The target was a protein from Parablautia intestinalis annotated as containing a cyanophage baseplate Pam3 plug gp18 domain. Its sequence, which may cover only one domain, was: MEYIQVPDMNDSFSRVILCQKEYLIRFLYNGEHDYWSFGVYDTGKNILLQHRKIVPVAPLTHFDVSVHIPQGIFGCFTNLKHVGRKDFANGNVEFAFIPWEDLEVWRKENEIIR

The site combined nonpolar and acidic side chains on strands, several neighbouring loops and part of a helix. The binder was a 125-residue nanobody, with three binding loops (CDR1, CDR2 and CDR3) on a supporting framework, and it started as: QVQLVETGGGLVQTGGSLRLSCKASGRIVRLIIMGWFRQAPGKERDFVAKIRWDDDVTTYADSVKGRFTISRDNASNMVYLLMNNLKPEDTAVYYCAALVLLRDEGGELVFAYYWGQGTQVTVSS

Predicted structure:
Amino acid sequence: MEYIQVPDMNDSFSRVILCQKEYLIRFLYNGEHDYWSFGVYDTGKNILLQHRKIVPVAPLTHFDVSVHIPQGIFGCFTNLKHVGRKDFANGNVEFAFIPWEDLEVWRKENEIIR
Amino acid sequence: QVQLVETGGGLVQTGGSLRLSCKASGRIVRLIIMGWFRQAPGKERDFVAKIRWDDDVTTYADSVKGRFTISRDNASNMVYLLMNNLKPEDTAVYYCAALVLLRDEGGELVFAYYWGQGTQVTVSS
């Protein structure tokens, strides 16, 4: 699992290495409706994953089946009801990528009974 | 079922200290993030501090930086909040929160947020 910093900017491209491959992630803030979205691009800025609204839900287990996108799930980790403009910068929200490889390892882990 | 149990709340004078504790228990595959929130009367829950379980990266609300310290004990699934130099504005119910990975009834991995019952912290002048 890899945590991804969301820049304190309304529109940014962040360079990341996911599954040993380089991508650009674009983070957009919509000031009119007060929400963030992200999209995944290749290093030539060709879109690979269409922009999706960042909402406070558990990571989705299904994305598009394209082999060109990072092989895993993106997630927004928070208990807030809504992700506002400053919530990434304040540390209220985490944005992360979970490779399928990590999920497969976790599926084999024993439950911790404490 | 997953349970979070807070302890360590109480009444303290301005400038005093308290340590809150929270134990996570139940059928958990993996702890992801544990943290603390607080709710003063008539207000929404506000973030206080969190710790990422896998790399110990901590994050604090600006209002508590330098006064509060979050820590964990991995062996016991415990998270702690050491609160120093307490002020009347720190008066609130403090909630433990955890993001966990667990199995649903079908055996599939799911992420879930859990809350503790809350513990009252009152800071008198």
């Amino acid at each position: 699992m890899e945590y991804i910093q969301v820049p304190d900017m309304n529109d940014s491209f962040s360079r990341v290495i996911l599954c040993q491959k380089e991508y650009l992630i674009r983070f957009l803030y919509n000031g009119e409706h007060d929400y963030w979205s992200f999209g995944v691009y290749d290093t030539g800025k060709n879109i690979l994953l269409q922009h999706r609204k960042i909402v406070p839900v558990a990571p989705l287990t299904h994305f598009d089946v394209s082999v060109h996108i990072p092989q895993g799930i993106f997630g927004c980790f928070t208990n807030l009801k809504h992700v506002g403009r400053k919530d990434f910068a304040n540390g209220n929200v985490e944005f992360a990528f979970i490779p399928w490889e990590d999920l497969e390892v976790w599926r084999k882990e024993n439950e911790i009974i404490r | 079922q997953v349970q979070l149990v807070e302890t360590g709340g109480g009444l303290v004078q301005t400038g005093g200290s308290l340590r809150l504790s929270c134990k996570a228990s139940g059928r958990i595959v993996r702890l992801i993030i544990m943290g603390w929130f607080r709710q003063a009367p008539g207000k929404e829950r506000d973030f206080v501090a969190k710790i990422r379980w896998d790399d110990d990266v901590t994050t604090y609300a600006d209002s508590v930086k330098g006064r509060f310290t979050i820590s964990r004990d991995n062996a016991s699934n415990m998270v702690y909040l050491l609160m120093n130099n307490l002020k009347p504005e720190d008066t609130a119910v403090y909630y433990c929160a955890a993001l966990v990975l667990l199995r649903d009834e079908g055996g599939e991995l799911v992420f879930a947020y859990y809350w503790g019952q809350g513990t009252q912290v009152t800071v008198s002048s």

All structures here were computed, and every verdict on binding was a prediction from the modelled interface, with nothing measured. Residues are numbered sequentially along each chain, not by an antibody scheme.

At the start, binder Ile32, Ile33, Leu99 and Phe111 gathered around target Phe77, while binder Lys50 and Arg52 formed salt bridges with target Glu94. Binder Arg30, Leu101 and Leu109 lay against the helix at target Trp106. Each variant was made from the running best, initially this design.

Relative to the running best, the variant with Asp54→Glu and Tyr113→Phe was predicted to bind far worse. In CDR2, Asp54 had only grazed target Met1 and Tyr3, while Tyr113 in CDR3 had rested against target Thr78 and Asn79. One change lengthened an acid and the other removed a hydroxyl. Both were conservative, yet the variant could not be placed reliably on the target, and this pairing alone could not show which was responsible.

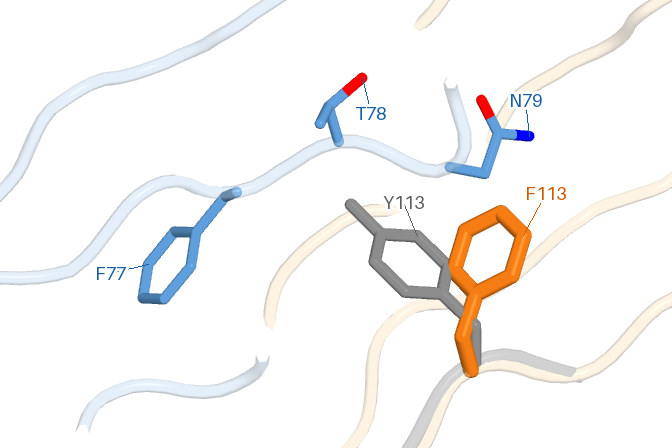
Tyr113→Phe laid onto the earlier design's pose, with the old side chain in gray, the new one in orange and target Phe77, Thr78 and Asn79 in blue. The close-ups each come from a single predicted structure, whose polar contacts are dashed; some don't hold up in repeat predictions, and the text doesn't count them.

The variant carrying Thr59→Asp and Tyr113→Leu lost a great deal of predicted affinity. Thr59 in CDR2 had touched target Gly91, and aspartate brought a negative charge to that spot. Leucine put a purely nonpolar group where tyrosine had met the polar Thr78 and Asn79 of the target. No dependable binding arrangement emerged, and either change could have been the cause.

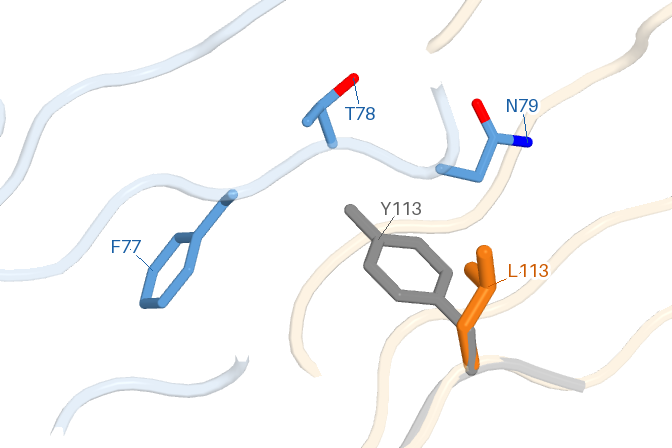
Tyr113→Leu laid onto the earlier design's pose, beside target Phe77, Thr78 and Asn79.

Tyr113→Phe alone was a heavy loser for predicted binding. Removing the hydroxyl was enough to leave the binder's placement uncertain. The contacts did not fully explain this, since the tyrosine had shown no hydrogen bond to the target. A bulky, wholly nonpolar side chain may have been a poor neighbour for target Thr78 and Asn79.

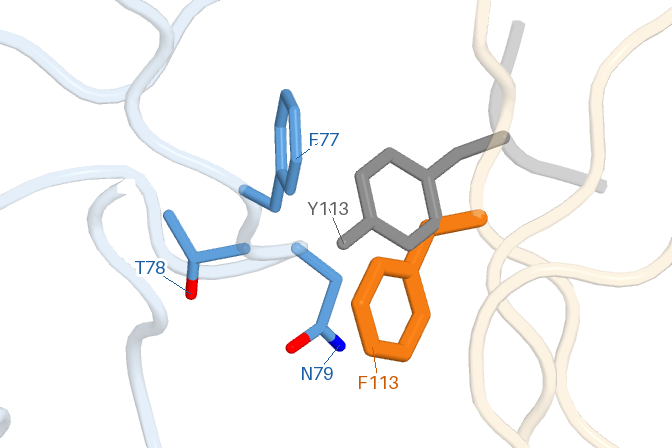
Tyr113→Phe beside target Phe77, Thr78 and Asn79.

For the Phe111→Pro variant, computed affinity fell steeply. This CDR3 ring had nestled against target Phe77 and Ile98, and with proline there was no convincing fit. Proline offers much less nonpolar surface and restricts the backbone, so it may have both uncovered the hydrophobic patch and distorted the loop.

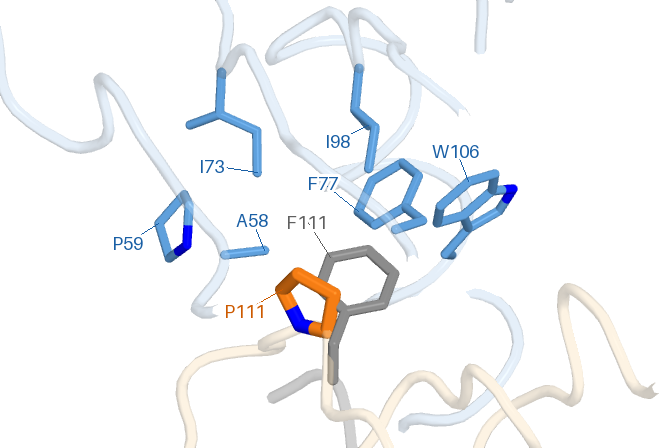
Phe111→Pro among target Ala58, Pro59, Ile73, Phe77, Ile98 and Trp106.

With Leu101→Val and Arg103→Leu engineered into CDR3, the binder was predicted to be a tighter partner. The smaller valine kept leucine's contact with target Trp106. Binder Arg103 had hydrogen-bonded to the backbone of target Arg107 and Glu109, whereas its replacement leaned on target Asn110.

Elsewhere, binder Val29 gained contact with target Trp106 and Asn110, and binder Leu109 with the target's own Leu103. Binder Arg27 lost its packing and salt bridge with target Glu111, and binder Ile28 its backbone hydrogen bond to target Ile112. Nonpolar packing along the helix seemingly outweighed the lost polar links, though neither change could be credited alone. Both were carried forward in the new running best.

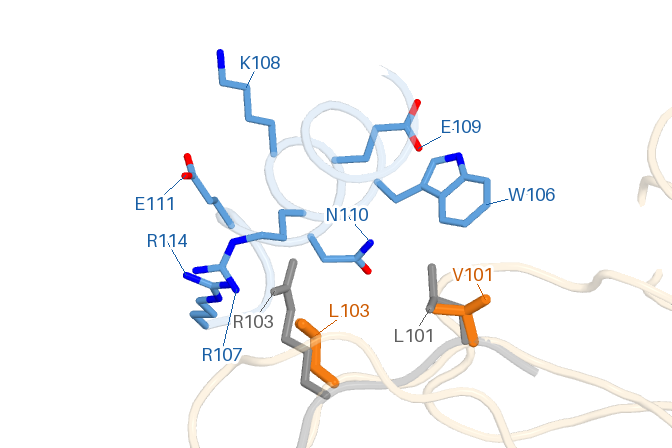
Leu101→Val and Arg103→Leu near target Trp106, Arg107, Glu109, Asn110 and Glu111.

Compared with that design, the variant with Arg30→Met and Phe111→Met was expected to bind worse. Position 30 in CDR1 left target Trp106 for Ile98 and Asp102. Methionine at 111 kept target Ala58 and Phe77 but traded Ile98 for Val57 and Pro59. The whole binder shifted, and its Val29, Val101 and Leu109 each lost a helix contact, which may explain why the new packing did not compensate.

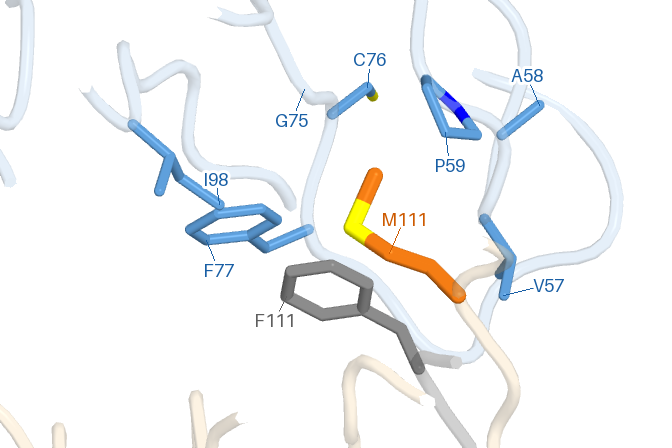
Phe111→Met among target Val57, Ala58, Pro59, Phe77 and Ile98.

The Gly107→Asp variant kept about the same predicted affinity and was not carried forward. This CDR3 position hydrogen-bonded to target Arg107 through its backbone both before and after. Such a bond needs no particular side chain, and the added acid formed no salt bridge with the arginine, which plausibly explains the neutral result.

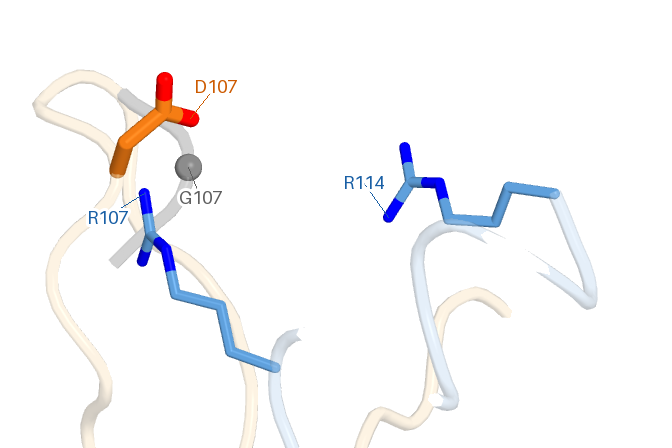
Binder Gly107→Asp beside target Arg107 and Arg114.

Lys50→Ile with Gly107→Gln was a loser for modelled binding by a wide margin. Lys50 in CDR2 had packed against target Glu94, paired with its charge and hydrogen-bonded to the backbone of target Gly91. Isoleucine can supply neither polar interaction, and the variant had no trustworthy placement. Since binder position 107 had tolerated aspartate, the lysine was the likelier cause, although glutamine was not tested alone.

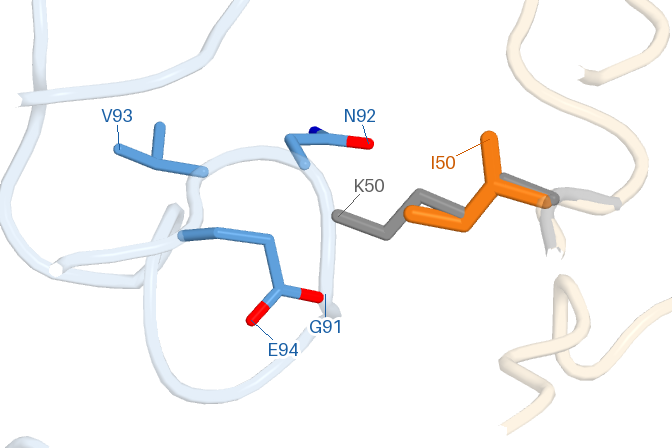
Lys50→Ile laid onto the earlier design's pose, beside target Gly91, Asn92, Val93 and Glu94.

For the variant combining Ile33→Met and Leu99→Gly, predicted affinity dropped far below the running best. Ile33 in CDR1 and Leu99 in CDR3 had both pressed on target Phe77, and neither replacement held a consistent target contact. Binder Ile32 gained a backbone hydrogen bond to target Tyr3, and binder Lys50 gained packing against target Gly91, but these were apparently poor substitutes for two side chains around the ring.

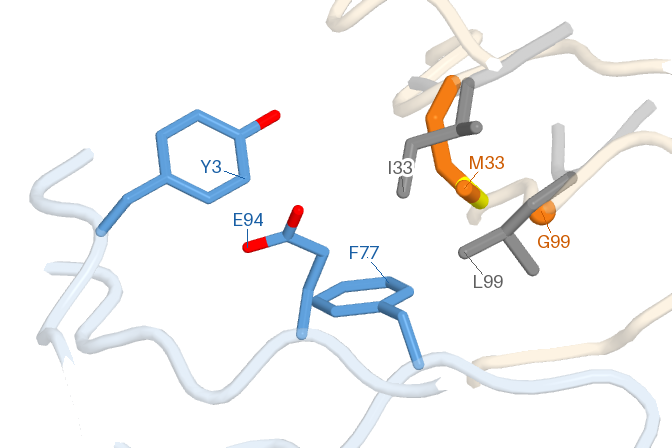
Ile33→Met and Leu99→Gly near target Tyr3, Phe77 and Glu94.

With Arg52→Tyr in CDR2, the binder was modelled as a much looser partner. The arginine had lain against target Tyr3 and Glu94 and formed a salt bridge with the latter. Tyrosine kept the bulk without the charge, and no reliable complex was found, suggesting that size could not replace the pairing with the acid.

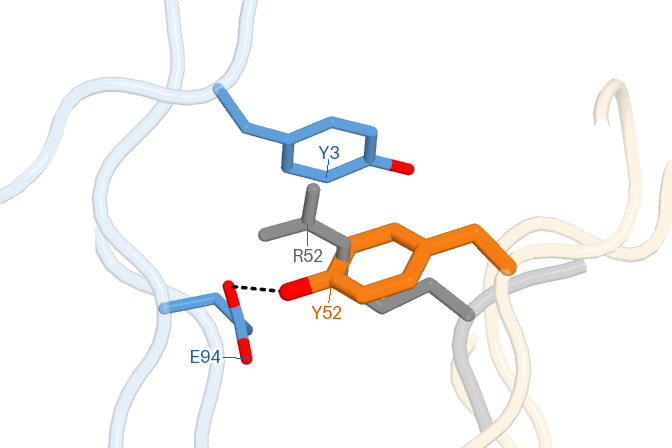
Arg52→Tyr beside target Tyr3 and Glu94.

Relative to the running best, the variant with Arg52→Val and Gly107→Trp was predicted to bind far worse. Valine is short and uncharged, unable to reproduce the salt bridge to target Glu94, while tryptophan added a large ring where glycine's backbone had bonded to target Arg107. The binder's position was again unresolved. Losing Arg52 may have sufficed, but crowding by the tryptophan could not be excluded.

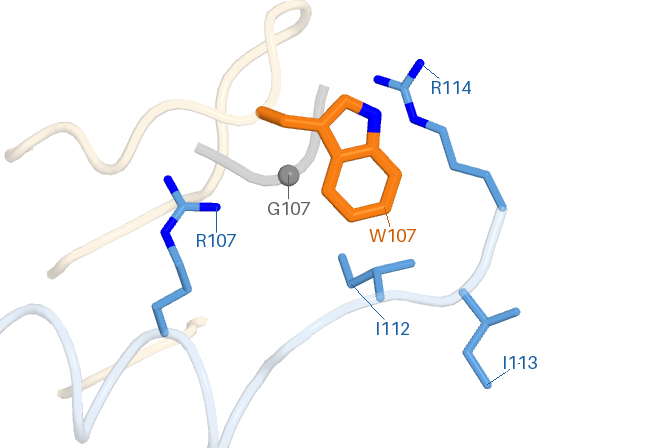
Binder Gly107→Trp near target Arg107, Ile112, Ile113 and Arg114.

The variant with Arg30→Ile and Val101→Ile lost predicted affinity. Both isoleucines still touched target Trp106, and binder Phe111 gained contact with target Ile73. However, binder Arg27 came close to target Arg114, and binder Arg52 stopped packing against target Glu94. Repulsion between the two nearby positive charges may have contributed, though the effects of the two changes could not be separated.

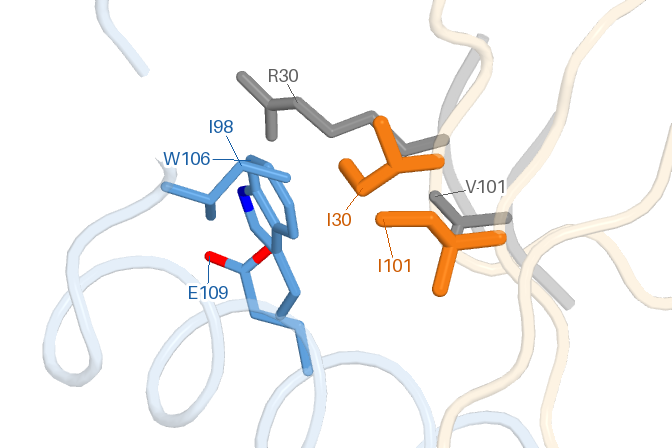
Arg30→Ile and Val101→Ile near target Ile98, Trp106 and Glu109.

Ile33→Gly with Asp55→Ser was a major loser for computed binding. Neither new residue stayed in touch with the target. Asp55 in CDR2 had merely brushed target Tyr3, whereas Ile33 had helped cover target Phe77, so removing the isoleucine side chain seemed the larger loss, although the pairing left that unproven.

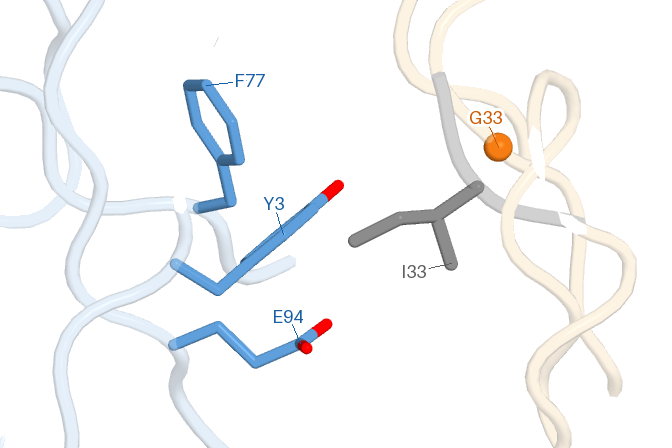
Ile33→Gly near target Tyr3, Phe77 and Glu94.

For the Ile33→Arg variant, expected affinity fell sharply. The arginine formed a salt bridge with target Glu94 in place of isoleucine's packing against target Phe77. Binder Lys50 and Arg52 already paired with that acid, so a third positive charge probably added little while displacing a compact nonpolar side chain.

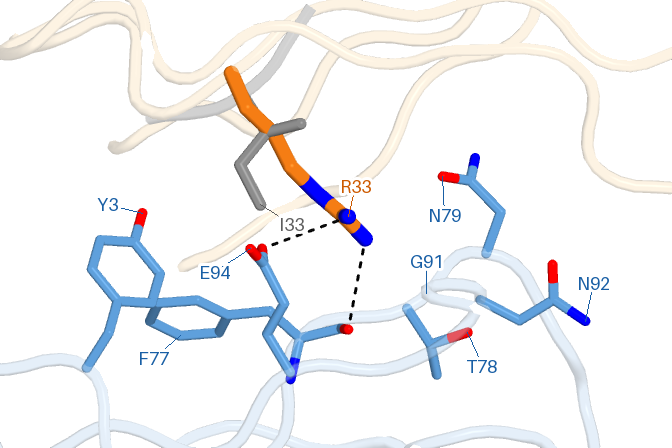
Ile33→Arg among target Tyr3, Phe77, Asn79 and Glu94.

With Leu99→Asn in CDR3, the target was predicted to find the binder a tighter partner. Leucine had simply touched target Phe77. Asparagine kept that contact, packed against target Thr78, and hydrogen-bonded to the Thr78 backbone and to target Asn79. Binder Ala97 and the backbone of binder Tyr114 also engaged Asn79.

In exchange, packing was lost between binder Ile33 and target Phe77, binder Arg52 and target Glu94, and binder Tyr113 and target Thr78. An amide of roughly leucine's size seemed to suit this boundary between an aromatic ring and a polar loop. The variant became the running best.

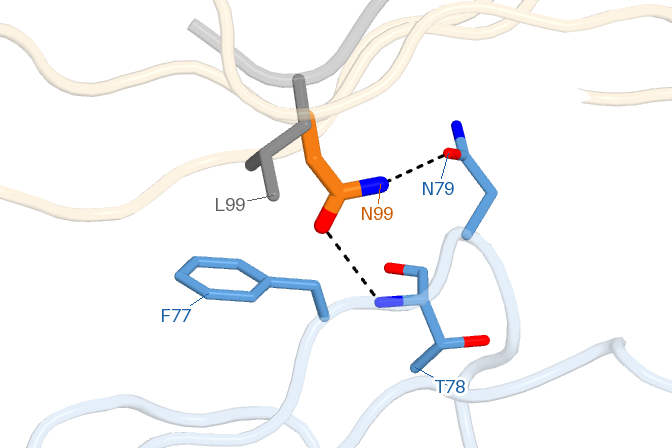
Leu99→Asn beside target Phe77, Thr78 and Asn79.

Relative to that running best, the variant with Glu105→Ser and Tyr113→Ala was predicted to bind better, and both CDR3 changes were kept. Position 105 had no lasting target contact with either side chain. Alanine at 113 still touched target Asn79, and binder Arg52 regained its packing against target Glu94. The contacts did not show which change helped. Tyrosine was evidently dispensable here, perhaps because binder Asn99 now held the target loop, or because alanine placed less nonpolar bulk beside it than phenylalanine or leucine had.

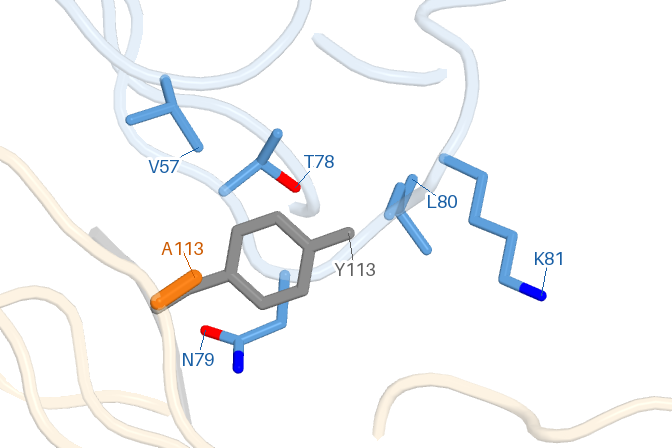
Tyr113→Ala near target Val57, Thr78, Asn79, Leu80 and Lys81.

That variant was the best overall and was predicted to bind far better than the starting design. It carried Leu99→Asn, Leu101→Val, Arg103→Leu, Glu105→Ser and Tyr113→Ala, giving the sequence: QVQLVETGGGLVQTGGSLRLSCKASGRIVRLIIMGWFRQAPGKERDFVAKIRWDDDVTTYADSVKGRFTISRDNASNMVYLLMNNLKPEDTAVYYCAANVVLLDSGGELVFAAYWGQGTQVTVSS

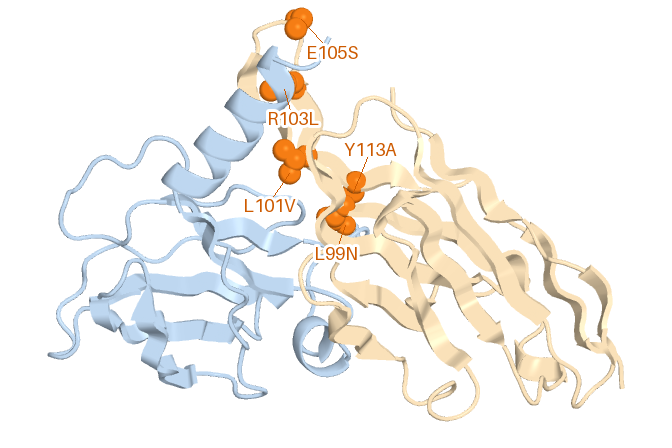
The whole final complex, with the target in pale blue, the binder in pale orange and the side chains that differ from the start as orange spheres.

Taken together, the predictions favored a binder that matched each part of the site with its own chemistry. Target Glu94 called for the positive charges of binder Lys50 and Arg52, with a compact isoleucine nearby at 33. The hydrophobic patch around target Phe77 and Ile98 was best served by an aromatic ring at binder position 111, supported by Ile32. The loop at target Thr78 and Asn79 preferred a small hydrogen-bonding amide at binder position 99, alongside which alanine sufficed at 113. Along the helix around target Trp106 and Asn110, the favored design packed with binder Val29, Arg30, Val101, Leu103 and Leu109.

The predictions disfavored proline at binder position 111, arginine at 33, tyrosine at 52 and, at least in the starting design, phenylalanine at 113. With less certainty, because the changes came in pairs, they also argued against removing the charge at 50, replacing Arg30 with a nonpolar residue, putting methionine at 33 or 111, and cutting 33 or 99 down to glycine.